Antibody mutants against a Myb-like domain-containing protein from Alphaproteobacteria

Target (residues cited without a prefix): MRSRYGKWSEEELKQLAAIVAAGYTPFRAAAKFKRSIESCRSQARKMGVPFENLQTKRRNILAKCAAAEKALAR

Starting Fv (heavy chain H: and light chain L:, each numbered sequentially): VH: QVQLKQSGPGLVQPGGSLSITCTVSGFYLFVVNIHWVRQSPGKGLEWLGVIKSDGNSAYNTPFTSRLSINKDNSKSQVFFKMNSLQSNDTAIYYCARLGFGIYPAFEYWGQGTLVTVSA VL: DIQMTQSPVILSVSPGERVSFSCRASQSVSDKLHWYQQRTNGSPRLLIKYTSILESGIPSRFSGSGSGTDFTLSINSVESEDIADYYCQQTYSSPFTFGAGTKLELK

Modelled complex:
Amino acid sequence: MRSRYGKWSEEELKQLAAIVAAGYTPFRAAAKFKRSIESCRSQARKMGVPFENLQTKRRNILAKCAAAEKALAR
Amino acid sequence: QVQLKQSGPGLVQPGGSLSITCTVSGFYLFVVNIHWVRQSPGKGLEWLGVIKSDGNSAYNTPFTSRLSINKDNSKSQVFFKMNSLQSNDTAIYYCARLGFGIYPAFEYWGQGTLVTVSA
Amino acid sequence: DIQMTQSPVILSVSPGERVSFSCRASQSVSDKLHWYQQRTNGSPRLLIKYTSILESGIPSRFSGSGSGTDFTLSINSVESEDIADYYCQQTYSSPFTFGAGTKLELK
Repeated sequence: MRSRYGKWSEEELKQLAAIVAAGYTPFRAAAKFKRSIESCRSQARKMGVPFENLQTKRRNILAKCAAAEKALAR
Repeated sequence: QVQLKQSGPGLVQPGGSLSITCTVSGFYLFVVNIHWVRQSPGKGLEWLGVIKSDGNSAYNTPFTSRLSINKDNSKSQVFFKMNSLQSNDTAIYYCARLGFGIYPAFEYWGQGTLVTVSA
Repeated sequence: DIQMTQSPVILSVSPGERVSFSCRASQSVSDKLHWYQQRTNGSPRLLIKYTSILESGIPSRFSGSGSGTDFTLSINSVESEDIADYYCQQTYSSPFTFGAGTKLELK
């Protein structure tokens, strides 16, 4: 099936923002909207709600794990 | 790239009204909420309320009778209006936006609007 | 409303010293505790979100810890640019509330 081309509807934009807020990947957005991964990334950036990159996700996980380790060591 | 720009400072007489426009860029108002926070000598930083992406507003209890927050999505503008100002309402007023994702916090702030209420 | 209590009111330090800021909540805020820096004439700047997550662009000398009701912001080696007011804030329940702040100044 060919990826959708053209203007994003307001409902699609709201759903894309919800996907980003939930922490899902651009791949999941692409599958849902039948659009390219880059189309989903680009639209999220345009809306000011960009997908979080993998390096940032890893850093945040490590920060939460480090806090838990300190609490246990007390 | 995300920016929140506020209209300039105001001088308000006691009992008067305050209007501030927050103009946003780099995001769409129909997908995010805009919050308002003030900073005063007496009470420090104080959350005032929010205009949600869906257009509904919620206000901190002390302000419900005199605060109104509205927006125009197509103009990327949020309108803050507060009535019946008194001297203890002298403060810097900020519009602010949460960062997006699973760890939201107030990542983006306007430059602030100084409002002075003088006798 | 959840009360946020910061101590001390003022911290006076020399450059290079380690400093810690205390924030206590009147009831549990889980990990929804955030730290902001505010320089003279500036807007609040997010430093740490959700107790321990360093915001993008914030120097690694800043760190946060704690849970529930007791939270700490630390700077492991104070620089002159760190002279500012520091605020904690909870977003666990509405209304969101801030501490009264701690001023960091040089000796």

Every structure described here, and every gain, loss or tie, was computed rather than measured.

1. The double mutant H:Y28Q + L:I53K ranked far worse than the starting design, which remained the incumbent. H:Y28 in CDR-H1 had rested on L13 and M47, and L:I53 in CDR-L2 on N60 and K64; the mutant could not be placed reliably on the target. Glutamine offers less nonpolar surface than tyrosine, and the new lysine would bring a positive charge near K64, so either mutation could have been responsible.

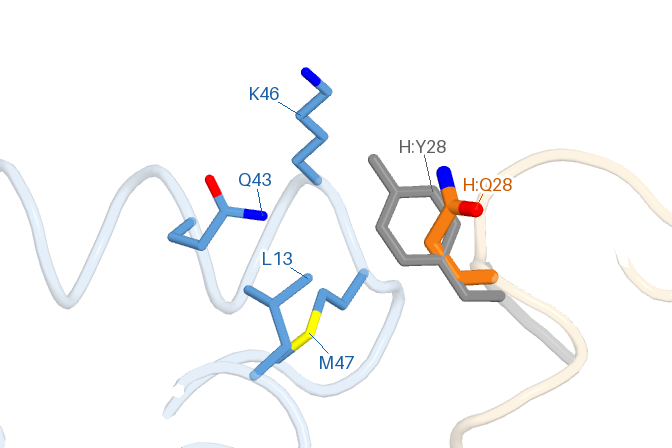
H:Y28Q overlaid on the earlier design's pose near L13, Q43, K46 and M47, with the old side chain in gray, the new one in orange and target residues in blue. In every panel, a dashed line is a polar contact in that particular model; some don't hold up in repeat predictions, and the text doesn't count them.

2. H:Y28E + H:F100S was strongly disfavored by the calculation and was discarded. Besides the tyrosine on L13 and M47, it removed a CDR-H3 phenylalanine that had covered A17, V20, A21 and V49. No dependable binding mode emerged. A charged glutamate and a small, polar serine were both unlikely partners for these hydrophobic surfaces, though their effects could not be separated.

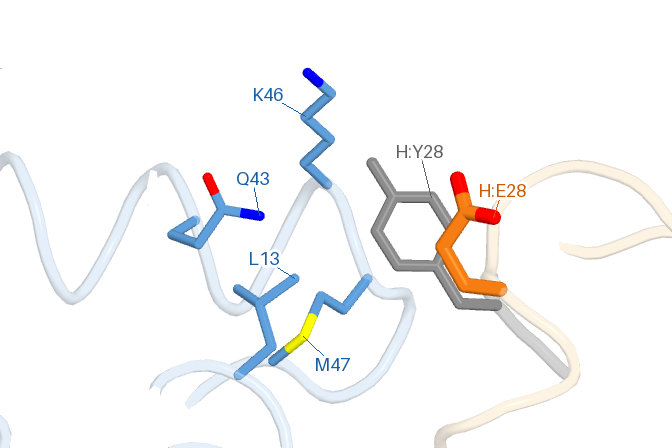
H:Y28E overlaid on the earlier design's pose, with L13, Q43, K46 and M47.

3. With H:F27W, the Fv became a far poorer predicted binder, and the incumbent stood. This CDR-H1 phenylalanine had only grazed M47 and G48, yet the tryptophan left the position of the whole Fv uncertain. So light a contact hardly explained the loss. The larger ring may have disturbed the loop that presents the neighboring H:Y28.

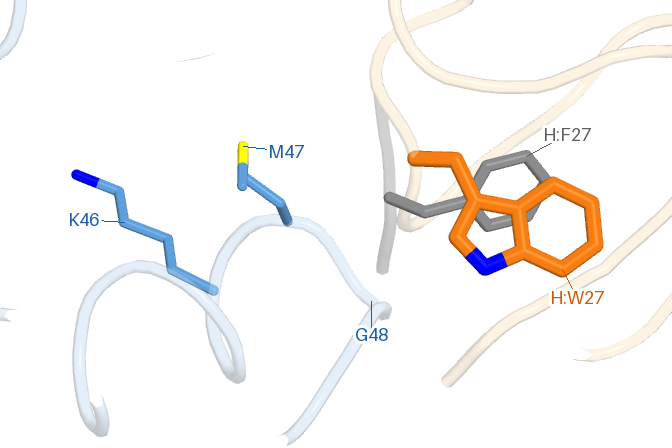
H:F27W beside K46, M47 and G48.

4. H:F30L ranked better and became the incumbent. Like the phenylalanine before it, the leucine lay against E10, L13 and K14 on a target helix, and the adjacent H:V31 gained a contact with M47. Leucine can pack against both L13 and the aliphatic stems of the charged residues around it. Its smaller size may have let CDR-H1 settle more closely without giving up that coverage.

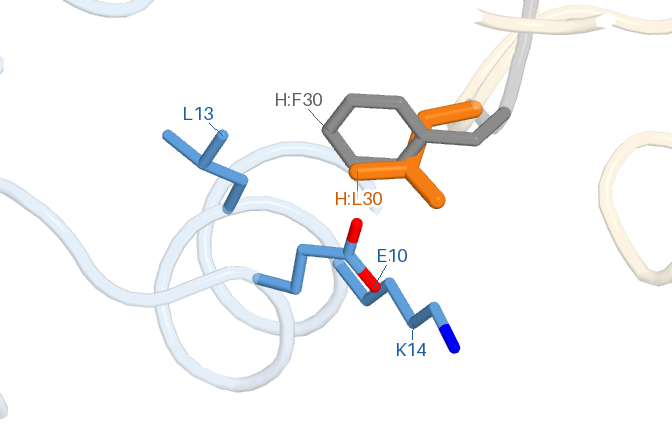
H:F30L against E10, L13 and K14.

5. The single mutation H:Y28N proved far inferior by the score and was dropped. In the incumbent, the tyrosine packed against L13, K46 and M47 and shared a main-chain hydrogen bond with M47; with asparagine, no credible complex was obtained. Asparagine could in principle make the same main-chain bond, so the missing ring was the likelier cause. All three polar, nonaromatic replacements had now accompanied a large loss, and this one isolated the position.

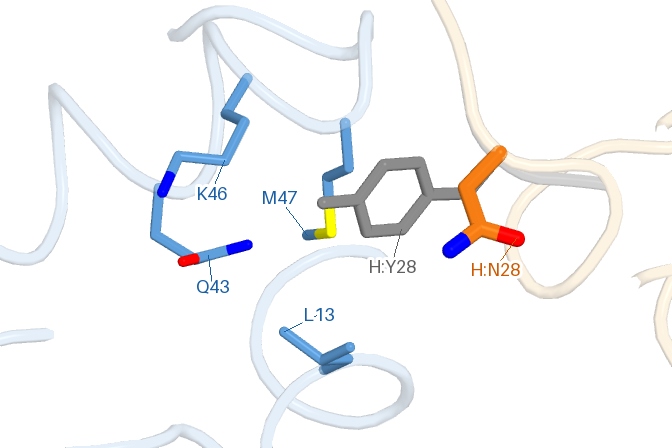
H:Y28N overlaid on the earlier design's pose, with L13, Q43, K46 and M47.

6. L:S52T left the ranking essentially unchanged, so the serine stayed. In CDR-L2, it had formed a hydrogen bond with the backbone of A63, whereas threonine, with its extra methyl group, packed against that alanine instead. One modest interaction appeared to have been traded for another of similar value.

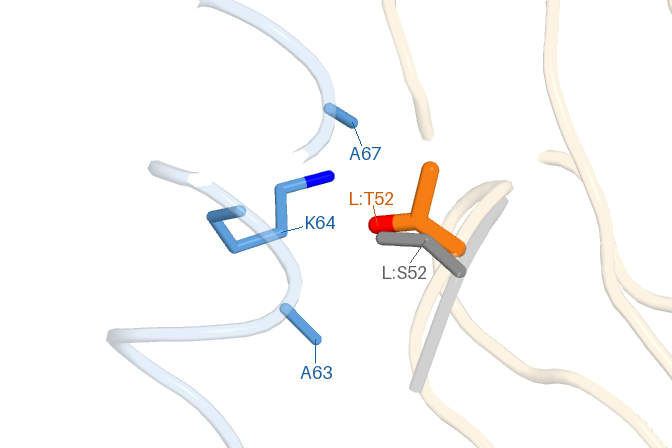
L:S52T near A63, K64 and A67.

7. The calculation strongly disfavored H:I102V + H:Y103R, and neither mutation was kept. Both CDR-H3 residues had been at the fringe of contact, H:I102 near A21, A22 and G23, and H:Y103 near N60 and K64. The mutant had no well-defined placement. An arginine close to K64 could be repelled, but this pair alone could not distinguish that effect from the shortening of the isoleucine.

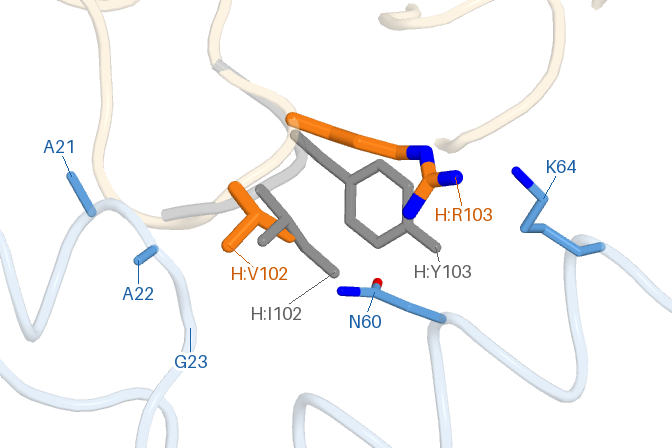
H:I102V + H:Y103R with A21, A22, G23, N60 and K64.

8. L:I53Y ranked far below the incumbent and was set aside. Isoleucine had packed on both N60 and K64, while tyrosine kept only K64. The change also reached the heavy chain, where H:F100 left A17, V20 and A21 and picked up P50. The bulky ring probably fitted poorly against this target helix and shifted the way the Fv sat.

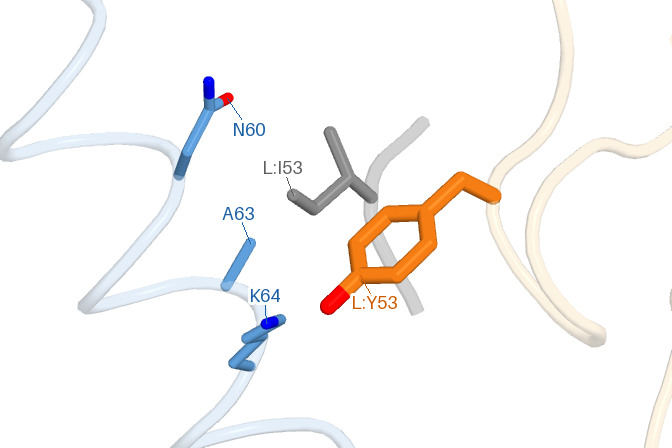
L:I53Y beside N60, A63 and K64.

9. H:I34V + H:F100V was a better predicted binder, and both mutations entered the incumbent. Position H:34 had no persistent contact with the target as either residue. At H:100, valine gave up the phenylalanine's contacts with A17, V20 and A21, retained V49 and added P50. A compact hydrophobic group may have suited this surface, or H:V34 may have altered the support beneath CDR-H1. The contacts did not explain the gain, and neither mutation was tested alone.

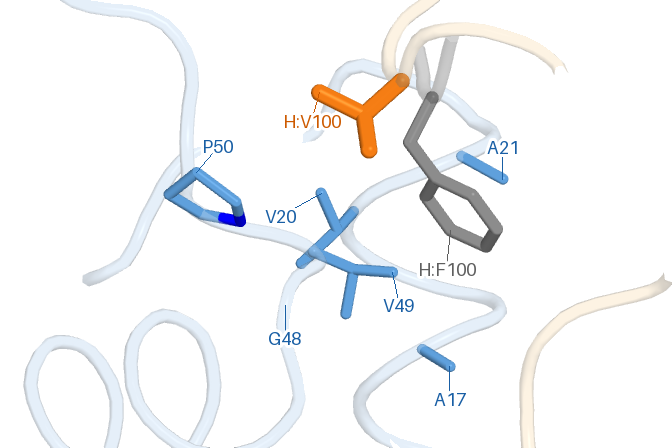
H:F100V among A17, V20, A21, G48, V49 and P50.

10. H:F106L + L:S52T was favored by the calculation and took over as the incumbent. Neither residue at H:106, in CDR-H3, made lasting contact with the target. L:T52 lost the serine's hydrogen bond to the A63 backbone and merely brushed A63, K64 and A67. Elsewhere, H:V100 exchanged P50 for A21, H:V31 lost contact with K14, and H:Y103 with N60. Since L:S52T had been neutral in mutant 6, an indirect effect of H:L106 on the loop was plausible, but the background had changed and the credit remained with the pair.

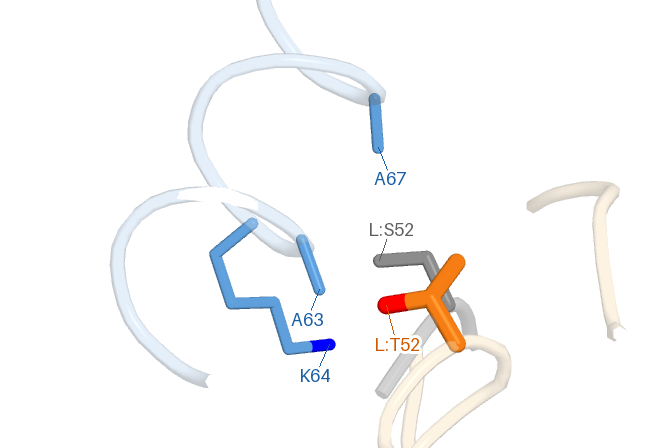
L:S52T alongside A63, K64 and A67.

11. By the score, L:Y50P was inferior, and it was not retained. The CDR-L2 tyrosine had made a backbone hydrogen bond to K64, a residue that proline scarcely reached. Contacts also disappeared between H:F27 and G48, H:V100 and A21, and H:I102 and A22. Proline restricts main-chain geometry, and a distortion here may have both broken the bond and loosened the heavy chain's fit.

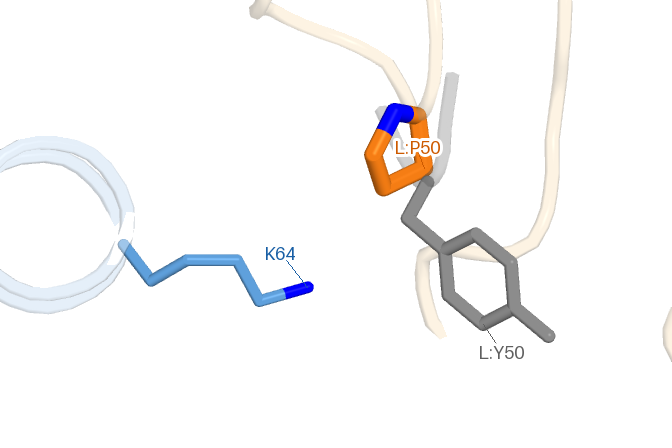
L:Y50P next to K64.

12. H:G26N + L:D31W ranked much worse, leaving the incumbent in place. In CDR-H1, the glycine had lightly touched M47 and G48, and asparagine added only a glancing contact with K46. In CDR-L1, tryptophan packed on K64 but could not reproduce the aspartate's salt bridge. K64 also lost its hydrogen bond with L:Y50 and its packing with L:I53, while new hydrogen bonds joined H:I102 and L:T52 to the backbones of A21 and A63, respectively. Disruption around the lysine was a likely cause, although the loss of glycine may have contributed.

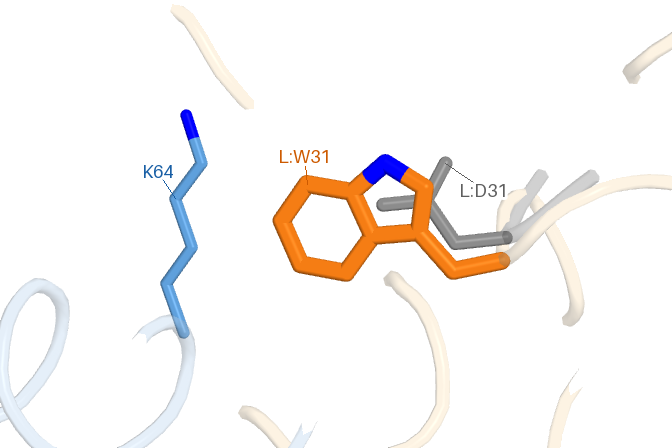
L:D31W next to K64.

13. The combination H:G26L + H:I102P gave a much poorer predicted binder and was rejected. Leucine, like asparagine, only skimmed K46, M47 and G48, and proline moved the contact at H:102 from A22 to the loop residue G23. These small changes did not account for so large a loss. Both mutations reduce backbone freedom, which may have strained CDR-H1, CDR-H3 or both.

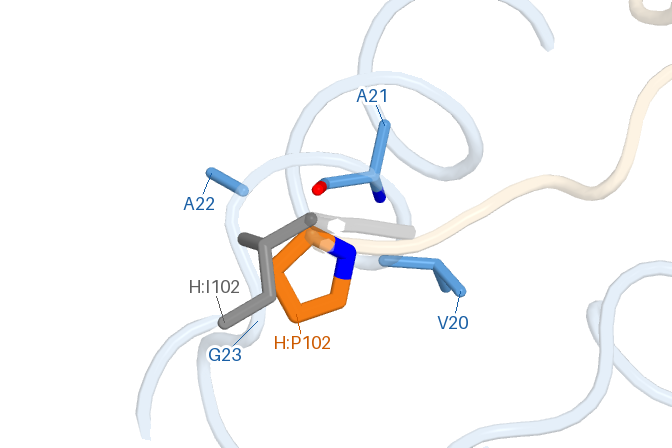
H:I102P near V20, A21, A22 and G23.

14. H:L30S + H:V32I was heavily disfavored, and the incumbent was kept. H:L30 had covered E10, L13 and K14, while H:V32 had made only slight contact with V49; the mutant's docking could not be established. Serine lacks the nonpolar reach that both phenylalanine and leucine had supplied at H:30. That was a reasonable explanation, but crowding by the added isoleucine could not be excluded.

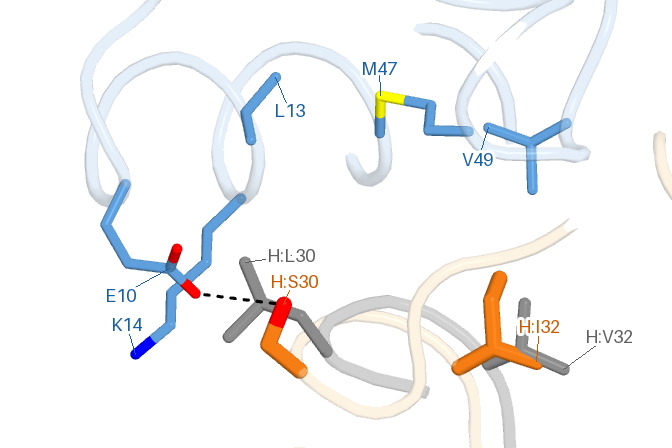
H:L30S + H:V32I with E10, L13, K14, M47 and V49.

15. For H:R97G + L:I53V, the ranking was far worse, and neither was carried forward. The arginine, at the base of CDR-H3, had hydrogen-bonded to the backbone of G48, and the isoleucine had packed on N60 and K64. No trustworthy arrangement was found for the mutant. Glycine removes the hydrogen-bonding side chain altogether and valine shortens the packing one, so both halves of the interface may have suffered.

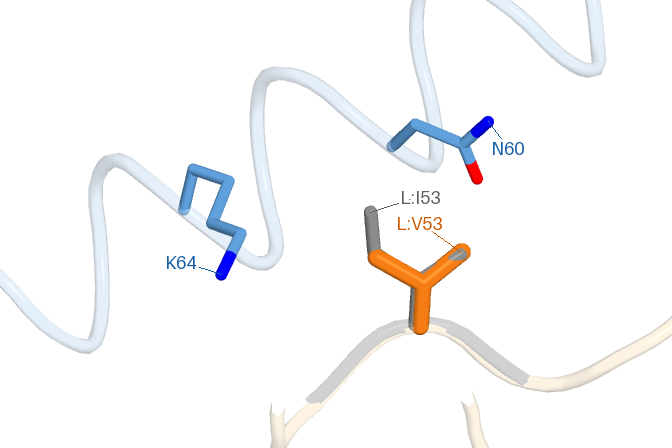
L:I53V overlaid on the earlier design's pose, with N60 and K64.

16. H:I102V ranked about level with the incumbent, which was retained. Isoleucine had packed on A22, whereas the shorter valine just skirted A21, A22 and G23, so that packing apparently counted for little. This tolerance pointed to H:Y103R as the likelier source of the loss in mutant 7, although the backgrounds differed.

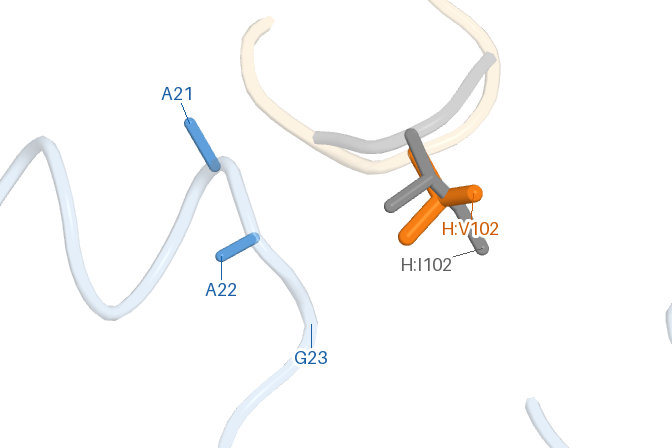
H:I102V near A21, A22 and G23.

The best design overall was mutant 10, which carried H:F30L + H:I34V + H:F100V + H:F106L + L:S52T. It ranked far better than the starting design, and its interface was predicted with confidence.

Final Fv: VH: QVQLKQSGPGLVQPGGSLSITCTVSGFYLLVVNVHWVRQSPGKGLEWLGVIKSDGNSAYNTPFTSRLSINKDNSKSQVFFKMNSLQSNDTAIYYCARLGVGIYPALEYWGQGTLVTVSA VL: DIQMTQSPVILSVSPGERVSFSCRASQSVSDKLHWYQQRTNGSPRLLIKYTTILESGIPSRFSGSGSGTDFTLSINSVESEDIADYYCQQTYSSPFTFGAGTKLELK

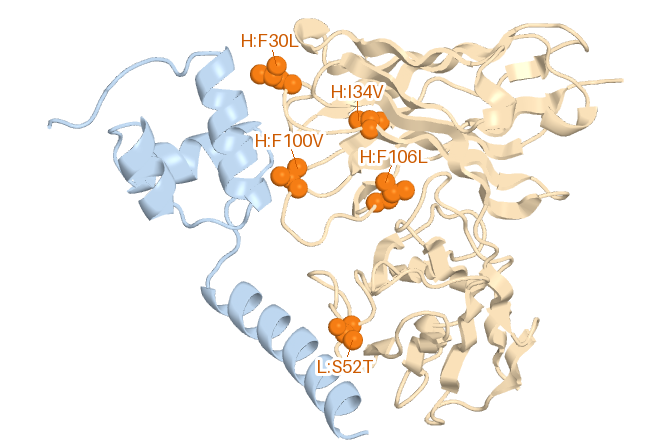
The whole final complex, with the target in pale blue, the binder in pale orange and the side chains that differ from the start as orange spheres.

On the heavy-chain side, the predictions favored hydrophobic coverage by residues of the right size. The clearest requirements were the tyrosine at H:28, against L13, K46 and M47, and phenylalanine rather than tryptophan at H:27, beside G48. Leucine was preferred to phenylalanine at H:30, over E10, L13 and K14, with H:V31 covering A17 and M47. H:R97 supplied a hydrogen bond to the G48 backbone, a small hydrophobic residue sufficed at H:100 against A21 and V49, and H:102 accepted isoleucine or valine.

On the light-chain side, the predictions favored a cluster around K64: the negative charge of L:D31, the backbone hydrogen bond of L:Y50 and the branched aliphatic side chain of L:I53, joined by H:Y103 from the heavy chain. L:52 tolerated serine or threonine.

The changes to avoid, by the same calculations, were extra bulk at H:27 or L:53, a polar, nonaromatic residue at H:28 and proline at L:50. On the weaker evidence of paired mutations, the predictions also disfavored serine at H:30 or H:100, positive charge near K64, proline at H:102, and replacement of H:G26, H:R97 or L:D31.